# Reading the interface between a minibinder and a DUF721 protein

The target, a DUF721 domain-containing protein from Hydrocarboniphaga: MHDDAVSLIGTLRQQPHPLRDLIERAERISALDNALRQWTQEPWFQSIRLANIRGDTVVLFASNAAALVPLRYRQQELLSFLRDSLKLSCTRLETKVRLSVNRRFTRV

The starting binder, 74 residues long: MSEEEKEKSLEESVEAFERIIKKIIKTGESVDIYFIYTLYDMLIDEAAEFGPAKKREIKRRLDKVLEELERAAQ

Computed backbone of the complex, before any changes:
């Protein structure tokens, strides 16, 4: 039972369920975040994850505030990558600090 | 969609999120915290459309279950 993590979310996805659309959207965001990993291999970027897309705004999570400095300086380069490589219609970035975002929940 | 229908949909989504988190805790299912936070952020954005009081209410509820998840985690 505890090893069958996909069955819970998969079951909810199969039903008409108000959270299902949000789950599908979150899965699309995760796929774009995976593609975003190709932009740079600089260590500070490991702290940045794609959180959401709202209109022309791409929202990012930062797992620490230190990453915001290099992100600010390279903001236009990142926007160009998002438009050119990921085909997003975006002109703005927004960042939210979420300290635990790179952790995985597991219970023994 | 009317404002009343949107608010009902938000409430149902928040209740579903609460149930999912509690089931993850109960079953010990391994889950990516990043995925949970993307759902959390989307729900907060939807709640904000109904004003700061609704946003605070929904945030409090979601924070409560996430605190329960973090207490169960390691």
């Amino acid at each position: 039972m505890h090893d069958d993590a996909v069955s819970l979310i998969g079951t909810l996805r199969q039903q008409p369920h108000p959270l299902r659309d949000l789950i599908e959207r979150a899965e699309r965001i995760s796929a774009l975040d995976n593609a975003l990993r190709q932009w740079t291999q600089e260590p500070w970027f490991q702290s940045i994850r794609l959180a959401n897309i709202r209109g022309d705004t791409v929202v990012l999570f930062a797992s620490n505030a230190a990453a915001l400095v290099p992100l600010r300086y390279r903001q236009q380069e990142l926007l160009s990558f998002l438009r050119d490589s990921l085909k997003l219609s975006c002109t703005r970035l927004e960042t939210k600090v979420r300290l635990s975002v790179n952790r995985r929940f597991t219970r023994v | 969609m009317s404002e009343e229908e949107k608010e009902k949909s938000l409430e149902e989504s928040v209740e579903a999120f609460e149930r999912i988190i509690k089931k993850i805790i109960k079953t010990g299912e391994s889950v990516d915290i990043y995925f949970i936070y993307t759902l959390y952020d989307m729900l907060i954005d939807e709640a904000a459309e109904f004003g700061p009081a609704k946003k605070r209410e929904i945030k409090r509820r979601l924070d409560k279950v996430l605190e329960e998840l973090e207490r169960a985690a390691q």

The binder's second helix lies across a helical stretch of the target (Leu22 to Asp33) and neighboring strands bearing Leu50, Phe61 and Lys96. Its first helix meets target Leu12 and Leu19, while several binder segments surround Phe105 in the target's tail.

All structures and binding effects here are predicted by computer, and none is an experimental finding. Each round is compared with the parent sequence, the best design so far, and only improvements are carried forward.

## Round 1

Q: What does p.Val31Trp/p.Ile33Met/p.Thr38Phe do?

A: Predicted affinity falls sharply. The binder's Phe38 presses against target Arg25, Ala26, Ile29 and Ala51, where threonine had little contact, but its Trp31 and Met33 both give up side-chain contact with target Phe105. Crowding or looser hold on the tail could be responsible; the mutations cannot be separated here.

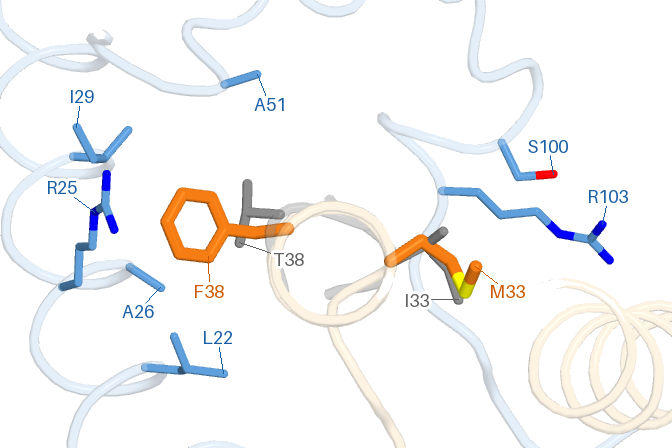
Binder p.Ile33Met/p.Thr38Phe near target Ala26, Ile29 and Arg103, with old side chains gray, new ones orange and target residues blue. In every panel, a dashed line is a polar contact in that particular model; the discussion ignores those that don't recur across predictions.

## Round 2

Q: How does p.Leu39Tyr fare?

A: Computed binding goes down. Tyrosine keeps leucine's contacts with target Leu22, Ile23 and Ala26 and adds Leu12, but binder Phe35 loses target Ala26 and Glu27. The larger ring may disturb its neighbors on this hydrophobic patch.

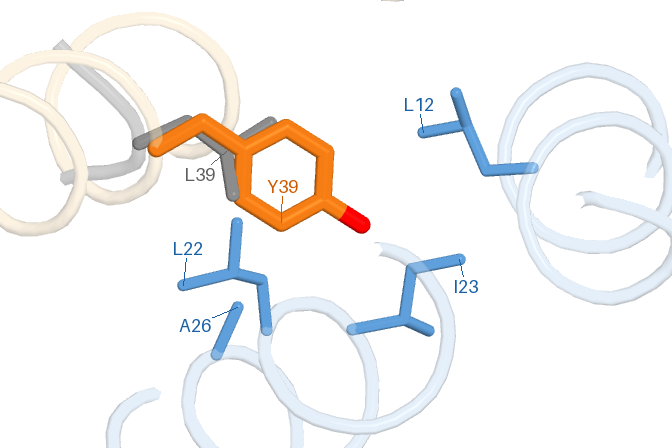
Binder p.Leu39Tyr with target Leu12, Leu22, Ile23 and Ala26.

## Round 3

Q: What follows from p.Ser13Gly/p.Leu69Arg/p.Glu70Gly?

A: The modelled interaction gets much weaker. Binder Leu69 rests against target Phe105 in the parent, whereas none of the new residues holds a lasting target contact. Replacing a hydrophobic partner with a charge is a plausible cost, and the glycines may also destabilize their helices.

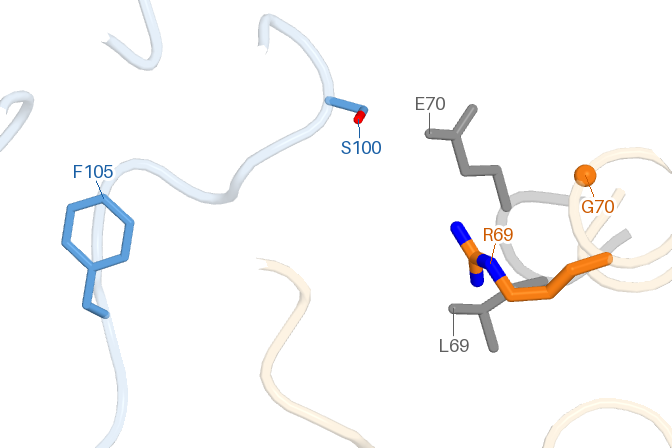
Binder p.Leu69Arg/p.Glu70Gly with target Ser100 and Phe105.

## Round 4

Q: What is the effect of p.Ala16Ile/p.Met42Tyr/p.Gln74Ser?

A: The predicted effect is negative. Binder Ile16 adds target Pro18 to its Leu19 contact. However, binder Tyr42 loses methionine's contacts with target Ala26 and Asn52, and backbone hydrogen bonding between binder position 74 and target Thr106 disappears. Either loss could matter.

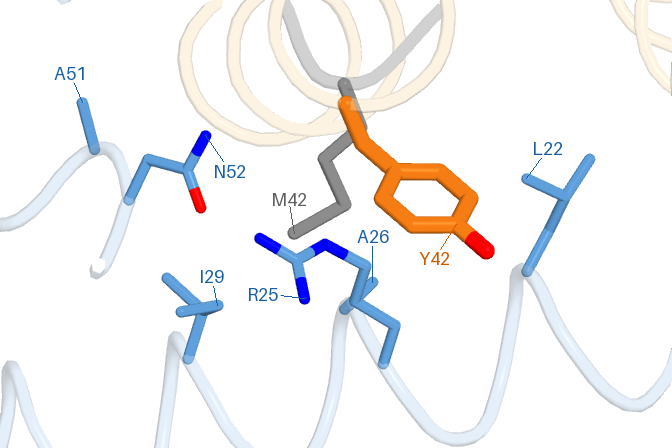
Binder p.Met42Tyr with target Leu22, Arg25, Ala26 and Asn52.

## Round 5

Q: Does p.Ile24Trp change anything?

A: Predicted affinity stays about level, so the parent sequence stands. Isoleucine touches target Phe105, while tryptophan lies against target Leu8 and Leu12 instead. One hydrophobic contact patch seems to substitute for another.

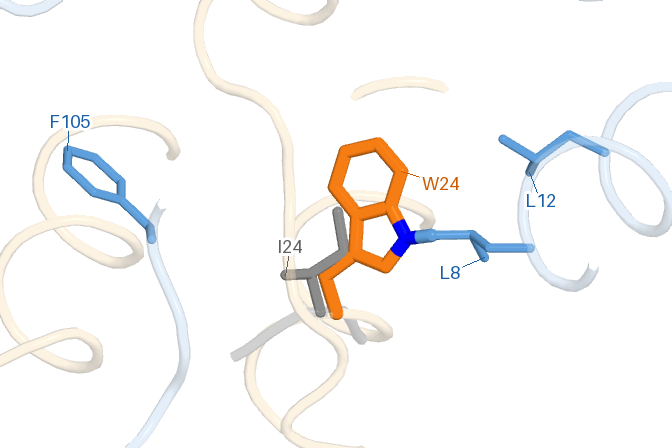
Binder p.Ile24Trp with target Leu8, Leu12 and Phe105.

## Round 6

Q: What happens with p.Tyr34Trp?

A: Computed binding hardly moves. Tryptophan stays against target Arg49, Phe61 and Val101 but lacks tyrosine's hydrogen bonds to the backbone of target Leu50 and Val101. Binder Thr38 gains a hydrogen bond to the backbone of target Ala51, which may help compensate.

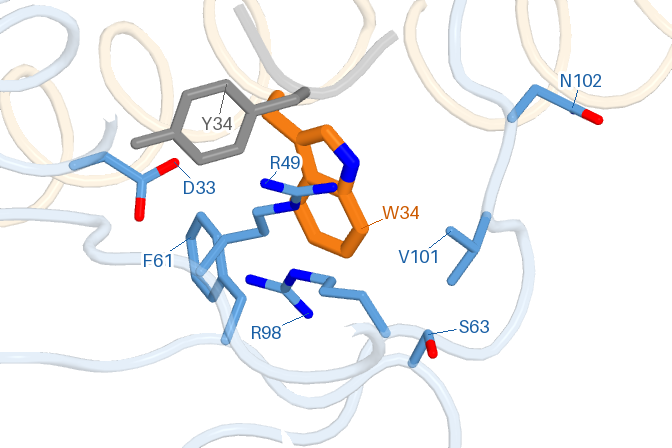
Binder p.Tyr34Trp with target Arg49, Phe61, Ser63 and Val101.

## Round 7

Q: How does p.Ser13Tyr/p.Ile20Phe/p.Glu29Asp compare with the parent?

A: It is a poorer predicted binder. The binder's Tyr13 reaches target Pro18, but its Phe20 loses target Leu12 and its shorter Asp29 loses target Leu8. Weaker contact with the target's first helix may explain the drop.

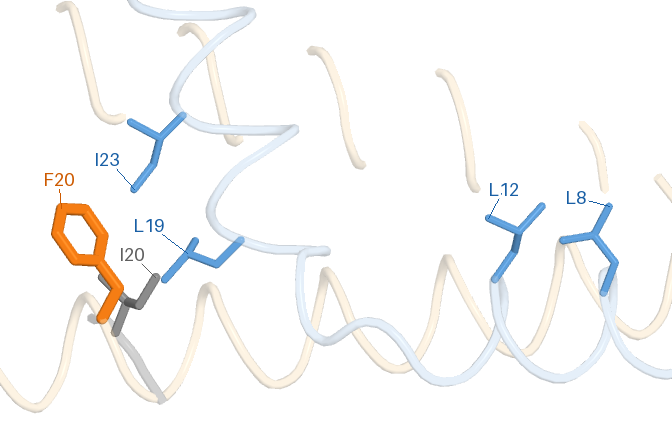
Binder p.Ile20Phe with target Leu8, Leu12, Leu19 and Ile23.

## Round 8

Q: What does p.Met42Leu do alone?

A: The predicted effect is neutral, and the mutation is set aside. Leucine keeps target Arg25 and Ala26, exchanging Leu22 and Asn52 for Ile29. These similarly sized nonpolar side chains appear to serve equally well.

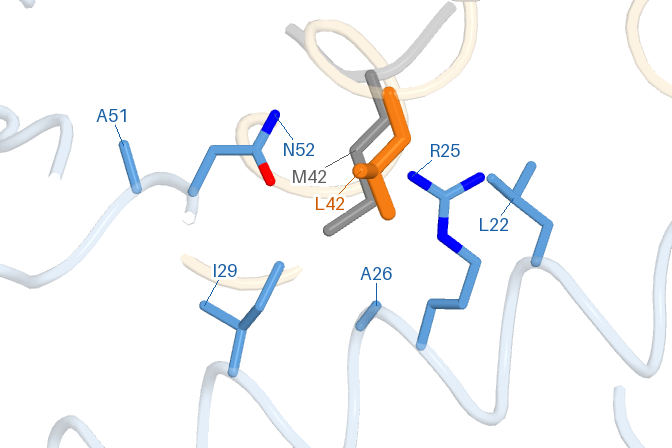
Binder p.Met42Leu with target Leu22, Arg25, Ala26, Ile29 and Asn52.

## Round 9

Q: What comes of p.Ser13Ala?

A: Predicted affinity rises, and this design becomes the parent sequence. Serine only grazes target Pro18, Leu19 and Leu22, whereas alanine settles against Pro18. Alanine favors helices and brings no hydroxyl to this nonpolar surface, either of which could help.

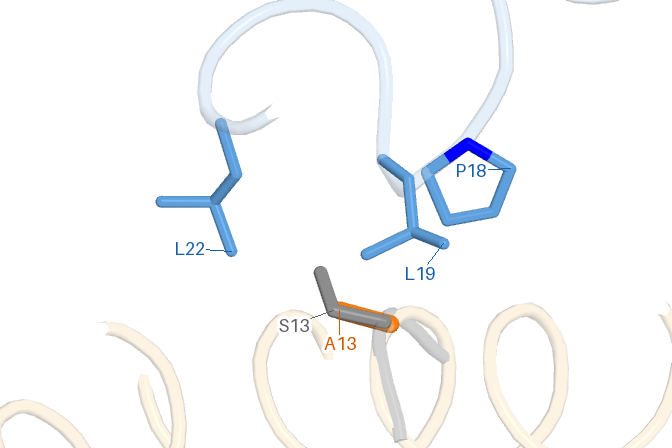
Binder p.Ser13Ala with target Pro18, Leu19 and Leu22.

## Round 10

Q: How does p.Ile25Thr/p.Leu43Ile/p.Glu70Leu fare?

A: The modelled interaction is essentially unchanged. Binder positions 25 and 70 have only marginal target contact before and after. Binder Ile43 largely gives up leucine's contact with target Leu19 and Leu22, a loss perhaps offset by binder Ser9 meeting target Pro18.

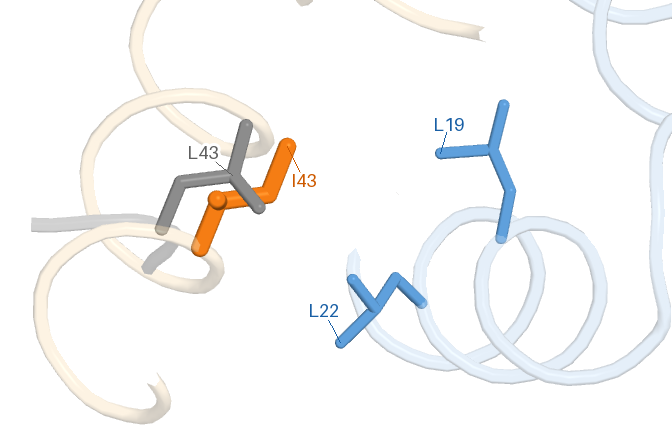
Binder p.Leu43Ile with target Leu19 and Leu22.

## Round 11

Q: What is the effect of p.Leu39Phe?

A: Computed binding goes down steeply. Like tyrosine, phenylalanine adds target Leu12 to leucine's contacts, while binder Phe35 loses target Leu8 and Ala26, and binder Ala16 loses target Leu19. Since this ring has no hydroxyl, bulk or shape is the likelier problem for both aromatics.

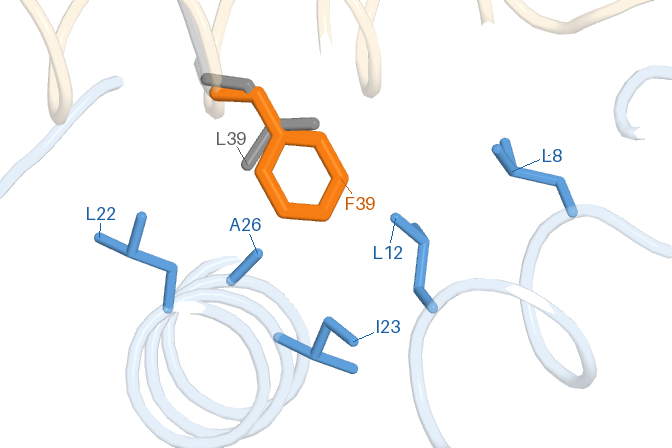
Binder p.Leu39Phe with target Leu12, Leu22, Ile23 and Ala26.

## Round 12

Q: What follows from p.Thr38Val/p.Met42Leu/p.Glu46Arg?

A: The predicted effect is positive, and all three mutations enter the parent sequence. Binder Val38, a nonpolar counterpart of threonine, makes firmer contact with target Ala26 and Ile29, and binder Leu42 again reaches Ile29. Binder Arg46 forms a salt bridge with target Asp21, where glutamate only brushed target Leu22. Leu42 alone was neutral earlier, so the gain probably involves the other mutations or their combination.

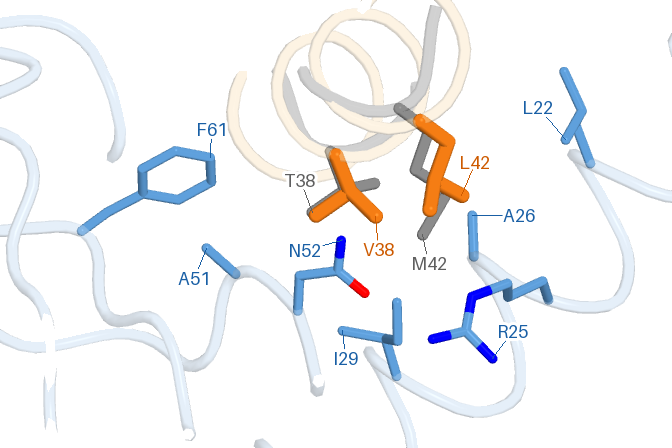
Binder p.Thr38Val/p.Met42Leu with target Arg25, Ala26 and Ile29.

## Round 13

Q: What does p.Ile33Met do alone?

A: Predicted affinity holds steady. Methionine keeps the backbone hydrogen bonding and side-chain contact with target Arg103, but loses target Ser100, Arg104 and Phe105. Those contacts seem dispensable here, hinting that this mutation alone does not explain round 1.

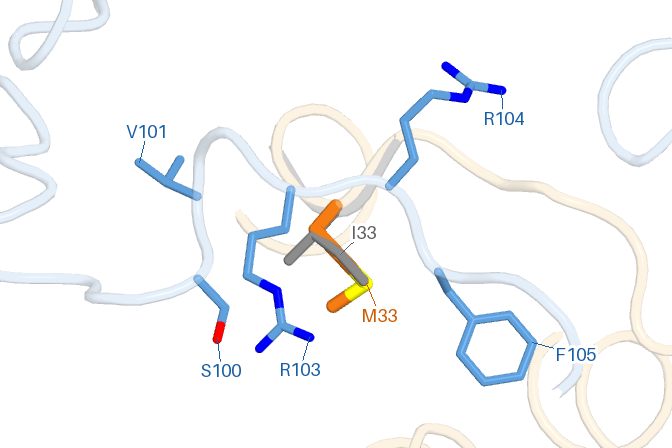
Binder p.Ile33Met with target Ser100, Arg103, Arg104 and Phe105.

## Round 14

Q: What happens with p.Ala73Phe?

A: The modelled interaction gets weaker. Both side chains touch target Phe105, but hydrogen bonds from binder Lys26 and Ser30 to target Arg107, Arg104 and Phe105 disappear. The rigid ring may displace the target's tail.

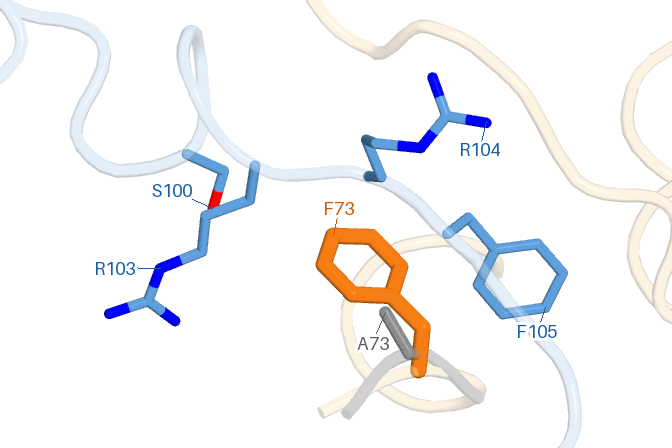
Binder p.Ala73Phe with target Arg103, Arg104 and Phe105.

## Round 15

Q: How does p.Lys23Trp/p.Val31Ile/p.Val38Met compare with the parent?

A: Predicted affinity falls. Binder Trp23 mostly loses lysine's contact with target Leu8, while binder Ile31 and Met38 keep their predecessors' partners. Nearby, binder Leu39 loses target Ala26 and binder Leu42 loses target Ile29. The longer Met38 may crowd them, though no mutation is isolated.

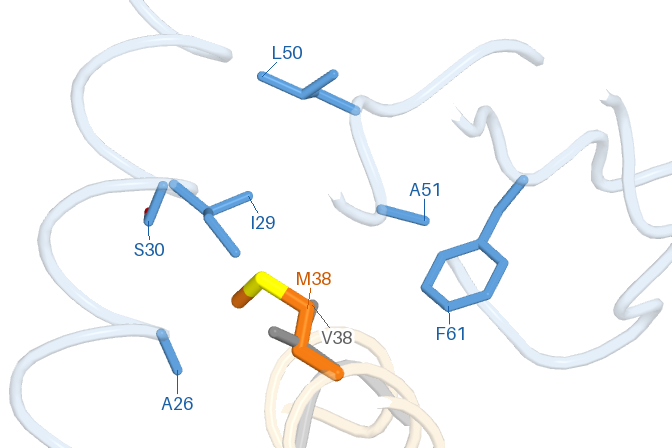
Binder p.Val38Met with target Ala26, Ile29 and Ala51.

## Round 16

Q: What comes of p.Val31Pro/p.Asp32Ser/p.Ala73Met?

A: This is a better predicted binder, and it becomes the parent sequence. Binder Pro31, lacking a backbone NH, gives up valine's hydrogen bonding with target Phe105 and meets target Ile9 instead. Binder Ser32 loses aspartate's faint contacts, while the flexible binder Met73 adds target Arg103 to Phe105. The gain may reflect rearrangement around the loop and tail, but no single mutation can be credited.

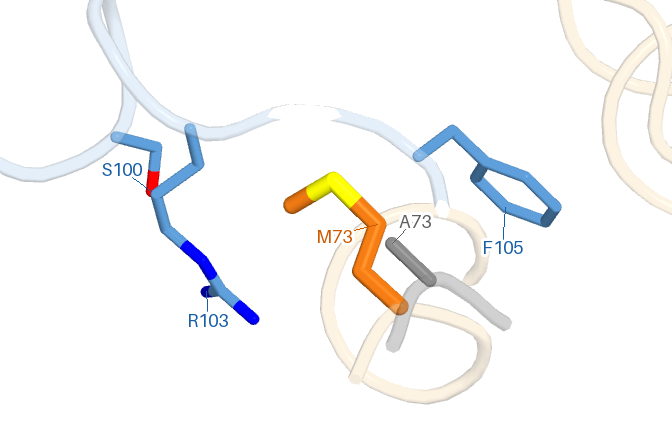
Binder p.Ala73Met with target Ser100, Arg103 and Phe105.

## Round 17

Q: Does p.Glu29Ser change anything?

A: Computed binding stays about the same, and the parent sequence is kept. Glutamate sits close to the like-charged target Asp4, whereas serine forms a hydrogen bond with it. This looks favorable, and the contacts do not clearly explain why nothing is gained.

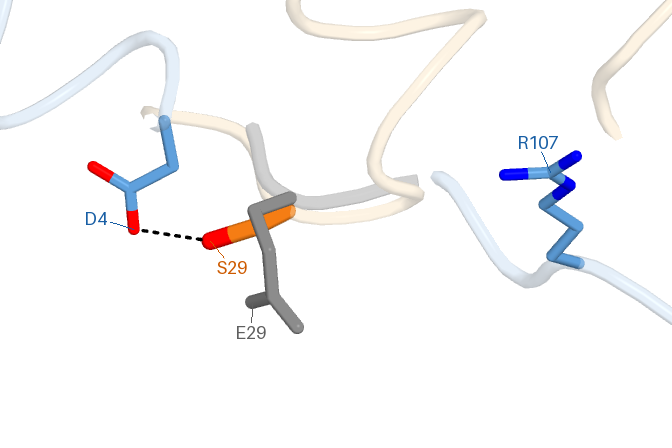
Binder p.Glu29Ser with target Asp4 and Arg107.

## The resulting design

The best design comes from round 16: MSEEEKEKSLEEAVEAFERIIKKIIKTGESPSIYFIYVLYDLLIDRAAEFGPAKKREIKRRLDKVLEELERAMQ

It carries p.Ser13Ala/p.Val31Pro/p.Asp32Ser/p.Thr38Val/p.Met42Leu/p.Glu46Arg/p.Ala73Met. It is a far better predicted binder than the start, and its interface is modelled with confidence.

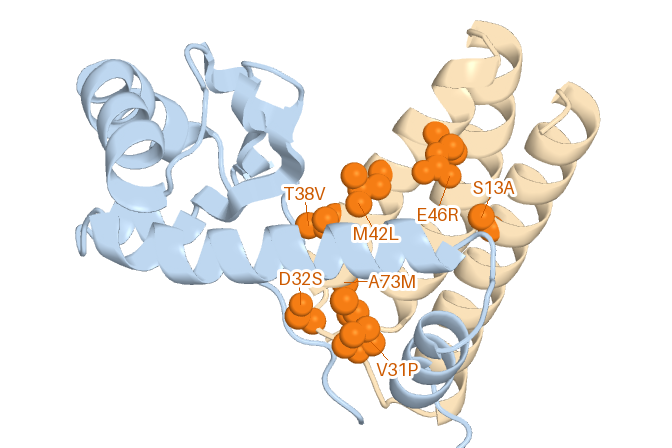
The final complex, with the target pale blue, the binder pale orange and side chains that differ from the start as orange spheres.

## What this target wants

The predictions favor modestly sized nonpolar side chains against the target's helical stretch from Pro18 to Ile29. Binder Ala13 and Leu39 have the clearest support. Valine at binder position 38 belongs to an improving combination, and leucine or methionine serves at 42.

Binder position 34 takes tyrosine or tryptophan against target Arg49 and Phe61. Around this core, the best model pairs binder Asp41 with target Lys96 and Arg98, binder Asp45 with target Arg54, and binder Arg46 with target Asp21, although none of these salt bridges is tested alone. Binder Ile24, Leu69, Ala72 and Met73 give target Phe105 a nonpolar surround, with Met73 arriving together with the Pro31 and Ser32 loop.

The predictions argue against aromatic rings at binder position 39 and phenylalanine at 73. Less certainly, since the evidence comes from combined mutations, they disfavor bulky residues at 38, a charge at 69 and glycines in the helices. Extra contact from a larger side chain is not enough to raise predicted affinity, especially when its neighbors lose theirs.